Client: The target is an amino acid-binding protein from an Actinomycetes bacterium, possibly one domain of it. The binder is a 63-residue minibinder.
Target sequence: MTRRFVITAVGDDRPGIVAAFTGALLELEANLEDTAMTLLEGQFAMVLVIAVPMGEVAEVRDALSAVSRSFGLMVDVREPGSAALVPTGRQFSLTVYGADHSGIVHRVAAVLAGLDVNVVDLATRVIGRDNVTPVYAMLLDLCVPDAVGDDALRAALDEVAGELGVDCTLRAIDADIF
Starting binder sequence: DDDGEELFLWIISKGFRKYLRRRGFSERASDDDDDDDELRELLPEFLRENFEFLSEIFKIIFR

The two are predicted to dock like this:
């Protein structure tokens, strides 16, 4: 009976982490179904979805314990709930740009949360020198429920952008655009 | 202004990485000569297909 597990790994980045993890997964005969990994300020963070034939959570944890110890990583293994996660909604890209100040991410995220819009990906960048107001950009990938119309989404984002003094650009995502 | 240029290039870089990911290219692809040639042709295609969107962002940044 194939069982699915979600693995989270966090810690200081070192060469060979991905190779060691995937090596352990091969020993479990695991199928790697999905991966998201990032490096930020020398910190490694990765989330994996695996499928294991005849797998038990204890066996998965045991197989990964050596990798965890060798690399000094915090590793968590969970079995997802009985209900399968099915992505629903329309995909959008949102760019936010303006003078940097506190609260931009929170205010935009709060508006999106009030509309049940899920943030699937988030990247931010601040650029500036001493004596110059920094500029800020935020890139979001959104999953928008069908109940939320495009006009309502645009209106809410325009309103919060005006309050923040920033510019927003919103565009539907398909395979040929970013 | 140097800060606007750097930020615009960062936006392009992030967008292009997402474009590649949606087409099945790995961010950690090896130095395969066939993959490298294909990647070089994809950047101009990305820029052409996203020209209006990137132009809108450009106008906002450099207004």
């Amino acid at each position: 009976m194939t069982r699915r597990f979600v693995i989270t790994a966090v810690g200081d980045d070192r060469p060979g982490i991905v190779a060691a993890f995937t090596g352990a997964l091969l020993e479990l005969e695991a199928n790697l179904e999905d991966t998201a990994m990032t490096l930020l300020e020398g910190q490694f963070a990765m989330v994996l979805v695996i499928a294991v034939p005849m797998g038990e959570v204890a066996e998965v944890r045991d197989a990964l314990s050596a990798v965890s110890r060798s690399f000094g990583l915090m590793v968590d293994v969970r079995e997802p709930g009985s209900a399968a996660l099915v992505p629903t909604g329309r995909q959008f890209s949102l760019t936010v740009y303006g003078a940097d100040h506190s609260g931009i991410v929170h205010r935009v995220a709060a508006v999106l949360a009030g509309l049940d819009v899920n943030v699937v990906d988030l990247a931010t960048r601040v650029i500036g020198r001493d004596n110059v107001t920094p500029v800020y950009a935020m890139l979001l990938d959104l999953c928008v429920p069908d109940a939320v119309g495009d006009d309502a989404l645009r209106a809410a984002l325009d309103e919060v952008a005006g309050e923040l003094g920033v510019d927003c650009t919103l565009r539907a995502i398909d395979a040929d655009i970013f | 202004d140097d800060d606007g240029e750097e930020l615009f290039l960062w936006i392009i870089s992030k967008g292009f990485r997402k474009y590649l990911r949606r087409r099945g290219f790995s961010e950690r692809a090896s130095d395969d000569d066939d993959d490298d040639d294909e990647l070089r042709e994809l950047l101009p295609e990305f820029l052409r297909e996203n020209f209006e969107f990137l132009s809108e962002i450009f106008k906002i940044i450099f207004r």
How does the starting design sit on the target?

Consultant: Every structure and binding outcome discussed here is a computed prediction; none was measured. In the model, two binder helices lie against the target. On helix 1, Leu7 and Trp10 cover a patch including the target's Ile127, Val135, Ala137 and Leu139, while Glu6 pairs with Arg125. Further along, Lys18 and Arg22 face the acidic Asp121 and Asp141. On helix 2, Phe53 and Ile57 meet Thr169, and Ile61 meets Tyr97. This design is the first reference.

Client: Lys18 sits on helix 1. Does Lys18Phe compromise recognition of the target?

Consultant: No, recognition is predicted to improve, and by a large margin, so this variant becomes the reference. Lys18 forms salt bridges with the target's Asp121 and Asp141. Phe18 gives those up but lies against Leu122, Leu139 and Leu140 as well as both aspartates, and the binder's Arg21 now pairs with Asp121. Probably a greasy ring suits the leucines better, while nearby arginines still answer the acids.

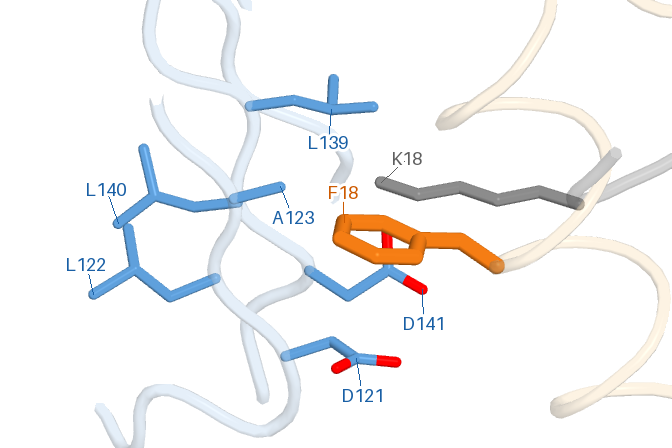
Close-up of Lys18Phe, with the old side chain in gray, the new one in orange and the target's Asp121, Leu122, Ala123, Leu139, Leu140 and Asp141 in blue. Throughout, dashed lines are the polar contacts of just the one model drawn; only those that persist from model to model count as bonds in the text.

Client: Next come four edits together, on both helices and the loop between them. Does Leu7Trp/Arg22Lys/Ser26Asn/Phe53Asn leave the binding affinity of the binder intact?

Consultant: No, affinity is predicted to drop sharply, and the reference stays. In the reference, Leu7 fills a patch of Tyr97, Arg125, Ile127, Val135 and Ala137; Arg22 pairs with Asp141; Ser26 touches Asp34; and Phe53 covers Ser93, Thr169, Leu170 and Arg171. The variant has no reliably modelled position on the target, so its new contacts can't be read. Polar Asn53 is a plausible weak point in place of an aromatic ring, but the four edits can't be separated.

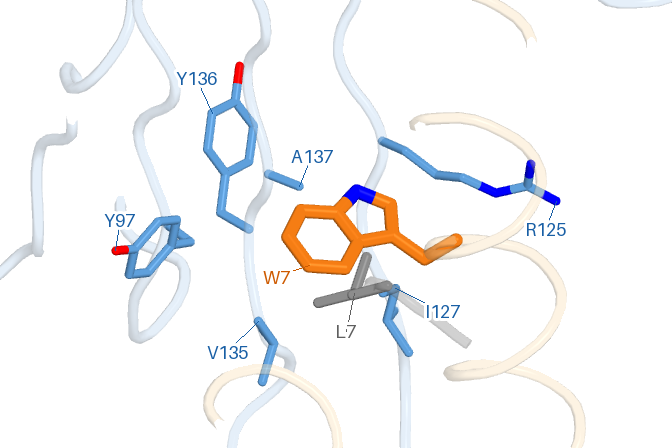
Close-up of Leu7Trp, with the target's Tyr97, Arg125, Ile127, Val135, Tyr136 and Ala137.

Client: Is Trp10Phe/Glu49Pro/Phe53Leu/Ile61Trp harmful or helpful to the complex with the target?

Consultant: Harmful, by a large predicted margin; the reference is unchanged. Trp10 on helix 1 spans Ala123, Thr124, Arg125 and Ala137. On helix 2, Glu49 makes a hydrogen bond from its backbone to Arg171, Phe53 covers the Thr169 to Arg171 stretch, and Ile61 meets Tyr97. Again, no dependable placement emerges for the variant. Proline inside a helix is a likely disruption, since it lacks the backbone hydrogen that helices use, but no single edit can be blamed.

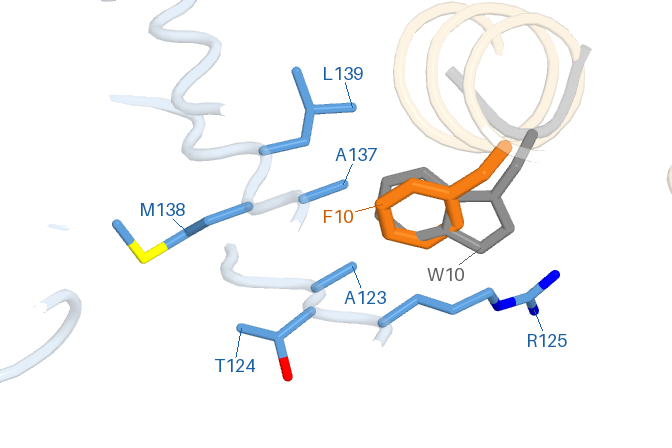
Close-up of Trp10Phe, with the target's Ala123, Thr124, Arg125, Ala137, Met138 and Leu139.

Client: Now a single edit on helix 1. Does Leu7Arg leave binding intact?

Consultant: No, it is predicted to impair binding severely, so the reference holds. Leu7 rests among Tyr97, Arg125, Ile127, Val135 and Ala137 of the target; with Arg7, the model no longer settles on a trustworthy arrangement. The likely reason is charge: an arginine is costly to bury against nonpolar side chains, and the target's own Arg125 would repel it. Here the loss belongs to one edit.

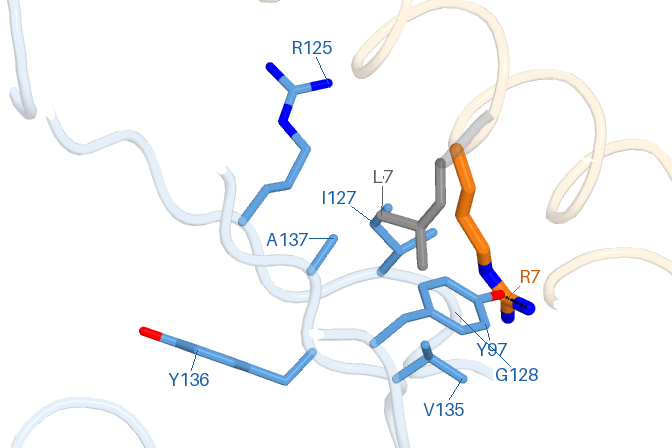
Close-up of Leu7Arg, with the target's Tyr97, Arg125, Ile127, Gly128, Val135, Tyr136 and Ala137.

Client: Does Arg21Phe/Glu27Trp/Glu49Gln/Ile61Lys strengthen how the binder holds onto the target?

Consultant: No, binding is predicted to get much weaker, and the reference remains. Arg21 pairs with Asp121. Glu27, in the loop, hydrogen-bonds with Thr35 and Met37; Glu49 bonds to Arg171 through its backbone; and Ile61 lies against Tyr97. The variant's pose is too uncertain to show what replaces these. Losing the charge pair at Asp121 may contribute, but the edits arrive together and their shares are unknown.

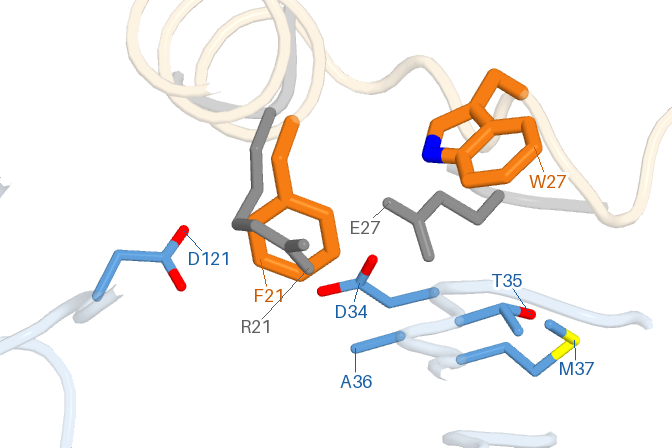
Arg21Phe and Glu27Trp laid onto the earlier design's pose, with the target's Asp34, Thr35, Ala36, Met37 and Asp121.

Client: Label the Phe53Tyr variant as gain, loss or neutral with respect to binding.

Consultant: Gain, a plain one in the predictions, and it becomes the reference. Phe53, on helix 2, lies on Ser93, Thr169, Leu170 and Arg171. Tyr53 keeps all of these but Leu170 and adds hydrogen bonds to Thr95, to both its backbone and its side chain. The added hydroxyl probably satisfies a polar spot that phenylalanine leaves unanswered, while the ring stays.

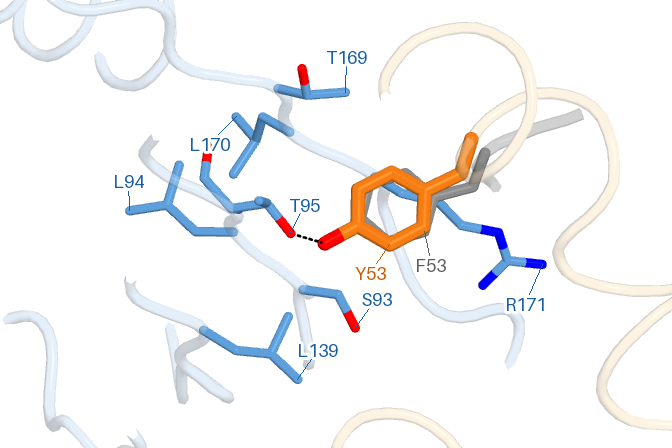
Close-up of Phe53Tyr, with the target's Ser93, Leu94, Thr95, Leu139, Thr169, Leu170 and Arg171.

Client: At the same position, does Tyr53Met compromise recognition of the target?

Consultant: Yes, recognition is predicted to be badly compromised, and the reference keeps Tyr53. Met53 touches only Arg171, losing Ser93, Thr169 and both hydrogen bonds to Thr95. On helix 1, Leu7 also loses Arg125 and Ala137. Methionine is greasy enough, but it has neither ring nor hydroxyl, which likely explains much of the loss.

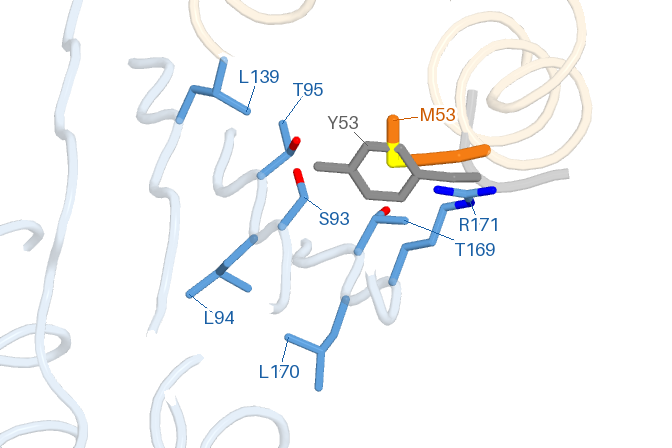
Close-up of Tyr53Met, with the target's Ser93, Leu94, Thr95, Leu139, Thr169, Leu170 and Arg171.

Client: Ser30 is in the loop between the helices. Does Ser30Phe leave the binding affinity of the binder intact?

Consultant: Yes, predicted affinity is about the same, and the edit is not carried forward. Ser30 has no lasting contact with the target, whereas Phe30 reaches Thr22, Leu32, Thr35 and Leu48. Why these new contacts bring no benefit isn't evident from the model.

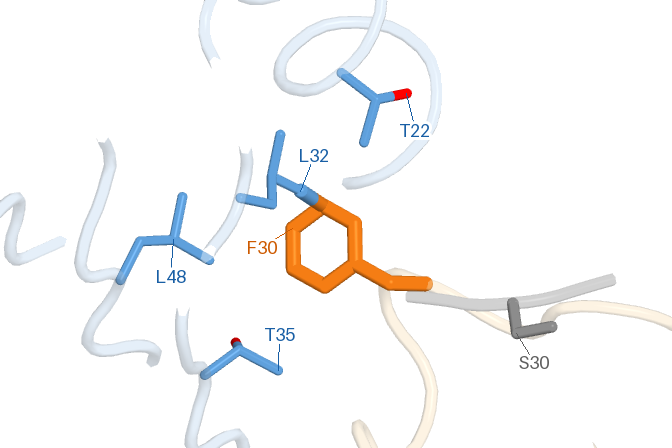
Close-up of Ser30Phe, the old binder laid onto the new pose, with the target's Thr22, Leu32, Thr35 and Leu48.

Client: Near the start of helix 1, is Asp3Leu harmful or helpful to the complex with the target?

Consultant: Neither; the prediction is roughly neutral, and the reference keeps Asp3. Aspartate touches Ile127 and forms a salt bridge with Arg129. Leu3 loses that charge pair but still lies against both residues. Greasy contact with Ile127 may offset the missing charge.

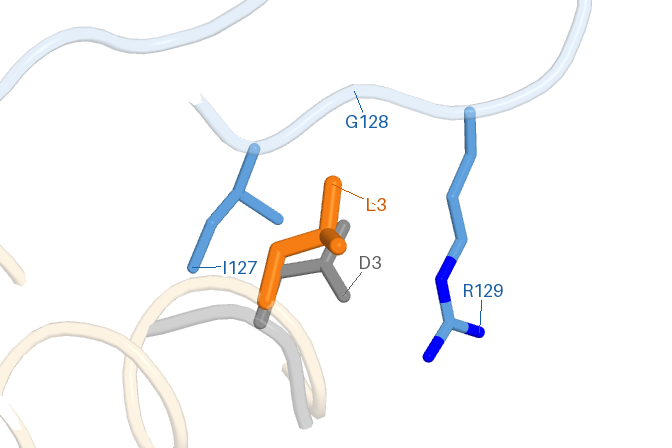
Close-up of Asp3Leu, with the target's Ile127, Gly128 and Arg129.

Client: Four edits come next, three on helix 1 and one in the loop. Does Leu7Ile/Lys14Glu/Tyr19Trp/Ala29Lys leave binding intact?

Consultant: Yes, and it is predicted to improve it plainly; all four edits pass into the new reference. Ile7 keeps Tyr97, Ile127, Val135 and Ala137, gains Tyr136 and gives up Arg125. Glu14 stays against Ala123, as Lys14 did. Positions 19 and 29 have no steady target contact before or after. Isoleucine is as nonpolar as leucine, so it plausibly suits the same patch, but the gain can't be assigned to any one edit.

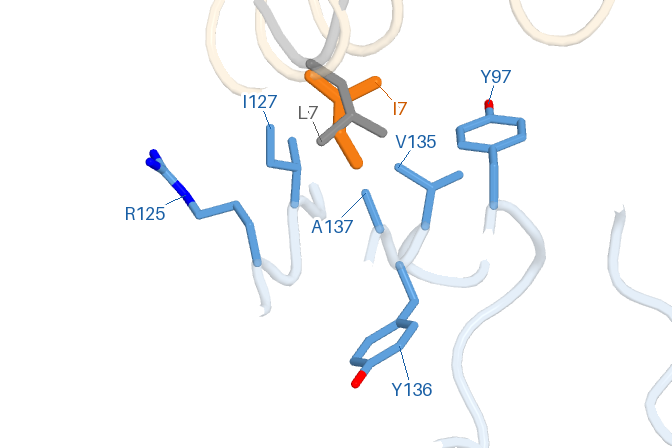
Close-up of Leu7Ile, with the target's Tyr97, Arg125, Ile127, Val135, Tyr136 and Ala137.

Client: Does Glu6Asp/Ser26Asn/Glu56Thr/Ile61Phe strengthen how the binder holds onto the target?

Consultant: No, binding is predicted to get far weaker, so the reference stands. Asp6 still touches Ile127 but loses Glu6's salt bridge with Arg125, perhaps because its side chain is shorter. Thr56 has only a marginal contact with Thr169, where Glu56 had a fuller one. Asn26 stays at the edge of Thr35, as Ser26 was, and Phe61 still meets Tyr97. Ile7 also loses Tyr97 and Tyr136. The edits' separate effects remain unknown.

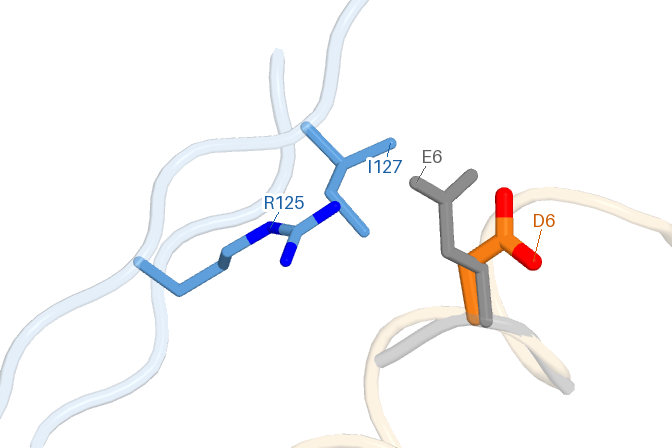
Close-up of Glu6Asp, with the target's Arg125 and Ile127.

Client: Label the Arg23Asn variant, on helix 1, as gain, loss or neutral with respect to binding.

Consultant: Neutral, by prediction, and the reference keeps Arg23. Neither side chain has a steady contact with the target, so a small effect is unsurprising.

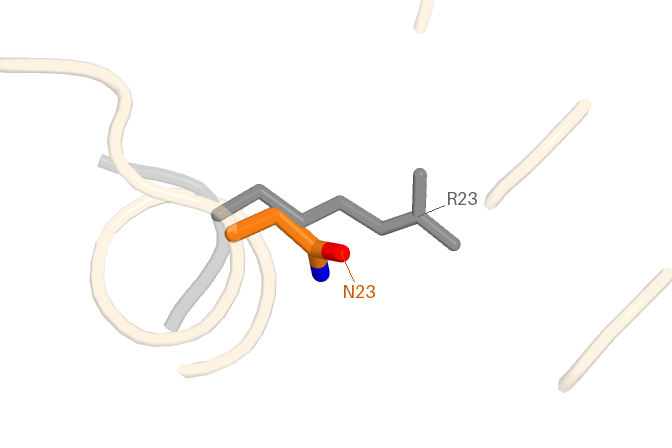
Close-up of Arg23Asn, with no target residue near enough to be drawn.

Client: Late in helix 2, does Ile61Val compromise recognition of the target?

Consultant: No, predicted recognition is essentially unaffected, and the reference retains Ile61. Both side chains rest on Tyr97; valine is slightly smaller but equally nonpolar, which probably explains the tolerance. The salt bridge between the binder's Asp3 and Arg129 disappears, without visible cost.

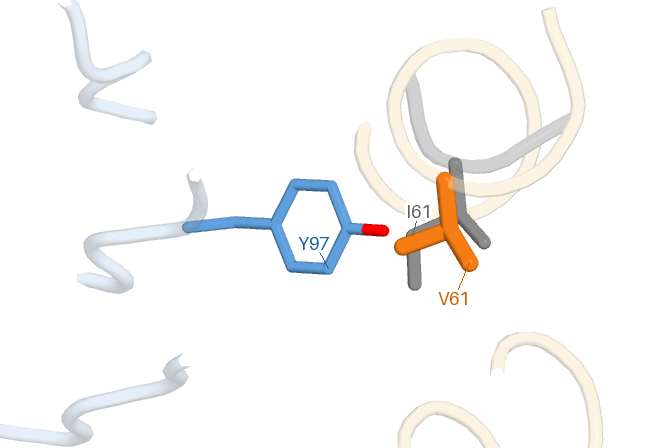
Close-up of Ile61Val, with the target's Tyr97.

Client: In the loop, does Glu27Asp leave the binding affinity of the binder intact?

Consultant: Yes, affinity is predicted to stay about the same, and the reference keeps Glu27. Glu27 only grazes Met37, while Asp27 shares a backbone-to-backbone hydrogen bond with Thr35. The acid is retained and little contact was at stake, which fits a small effect.

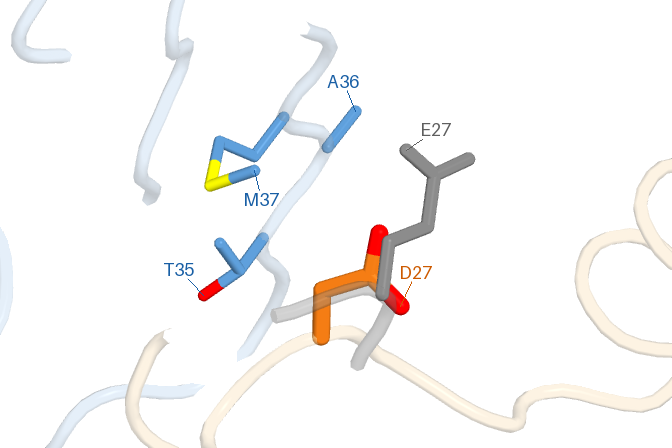
Close-up of Glu27Asp, with the target's Thr35, Ala36 and Met37.

Client: Finally, is Asp3Tyr/Arg17His/Phe18Trp/Tyr53Ser harmful or helpful to the complex with the target?

Consultant: Harmful, with a large predicted loss, and the reference is kept. Tyr3 trades the salt bridge with Arg129 for a hydrogen bond to that residue's backbone, and still touches Ile127. His17 loses Arg17's faint contacts with Asp121 and Ala123. Trp18 touches the same six residues as Phe18. Ser53 retains only a faint contact with Arg171, losing the hydrogen bonds to Thr95. Serine's small size makes position 53 the likeliest weak point, though the variant doesn't isolate it.

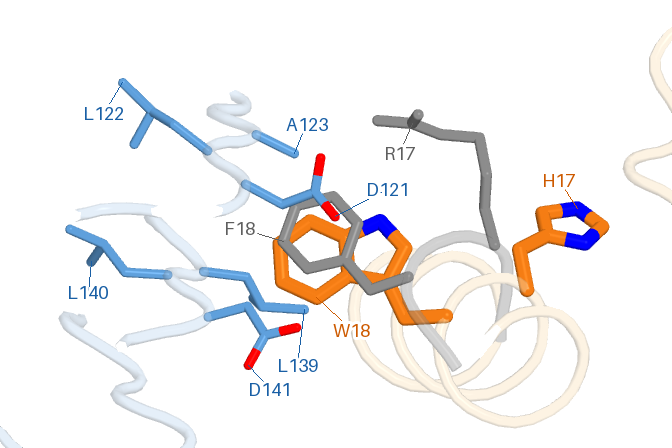
Close-up of Arg17His and Phe18Trp, with the target's Asp121, Leu122, Ala123, Leu139, Leu140 and Asp141.

Client: Which design stands at the end, and what does this target want from a binder?

Consultant: The best design is the reference carrying Lys18Phe, Phe53Tyr and the four joint edits Leu7Ile/Lys14Glu/Tyr19Trp/Ala29Lys. It is predicted to bind far better than the start.
Final binder sequence: DDDGEEIFLWIISEGFRFWLRRRGFSERKSDDDDDDDELRELLPEFLRENFEYLSEIFKIIFR

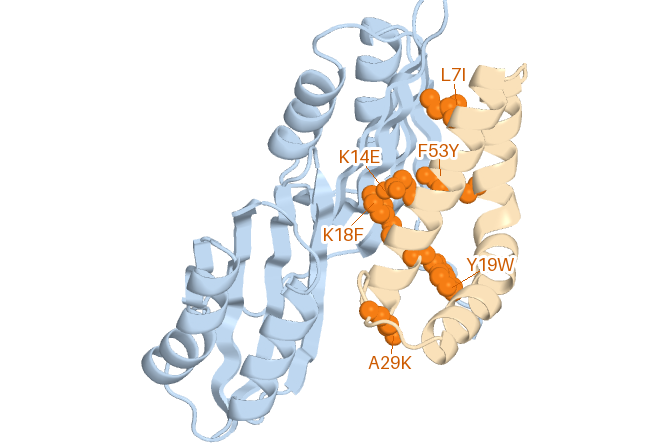
The whole final complex, with the target in pale blue, the binder in pale orange and the side chains that differ from the start as orange spheres.

The predictions favor a nonpolar side chain at position 7, against Tyr97, Ile127, Val135 and Ala137: leucine and isoleucine both serve, and arginine there is to be avoided. Position 18 favors phenylalanine over lysine, against Leu122, Leu139 and Leu140; tryptophan keeps the contacts but was never tried alone. Position 53 favors tyrosine, whose ring covers Thr169 and whose hydroxyl can reach Thr95. Phenylalanine is weaker there and methionine much worse, while asparagine, leucine and serine appear only in losing combinations.

Around these, it seems sensible to keep Trp10, Glu6 facing Arg125, and Arg21 and Arg22 facing Asp121 and Asp141, though these were altered only alongside other edits. Position 61 accepts isoleucine or valine against Tyr97. Positions 3, 23, 27 and 30 tolerate the single edits tried, so they offer freedom more than affinity. What to avoid, then, is charge in the nonpolar patch at position 7, and the loss of tyrosine's ring and hydroxyl at position 53.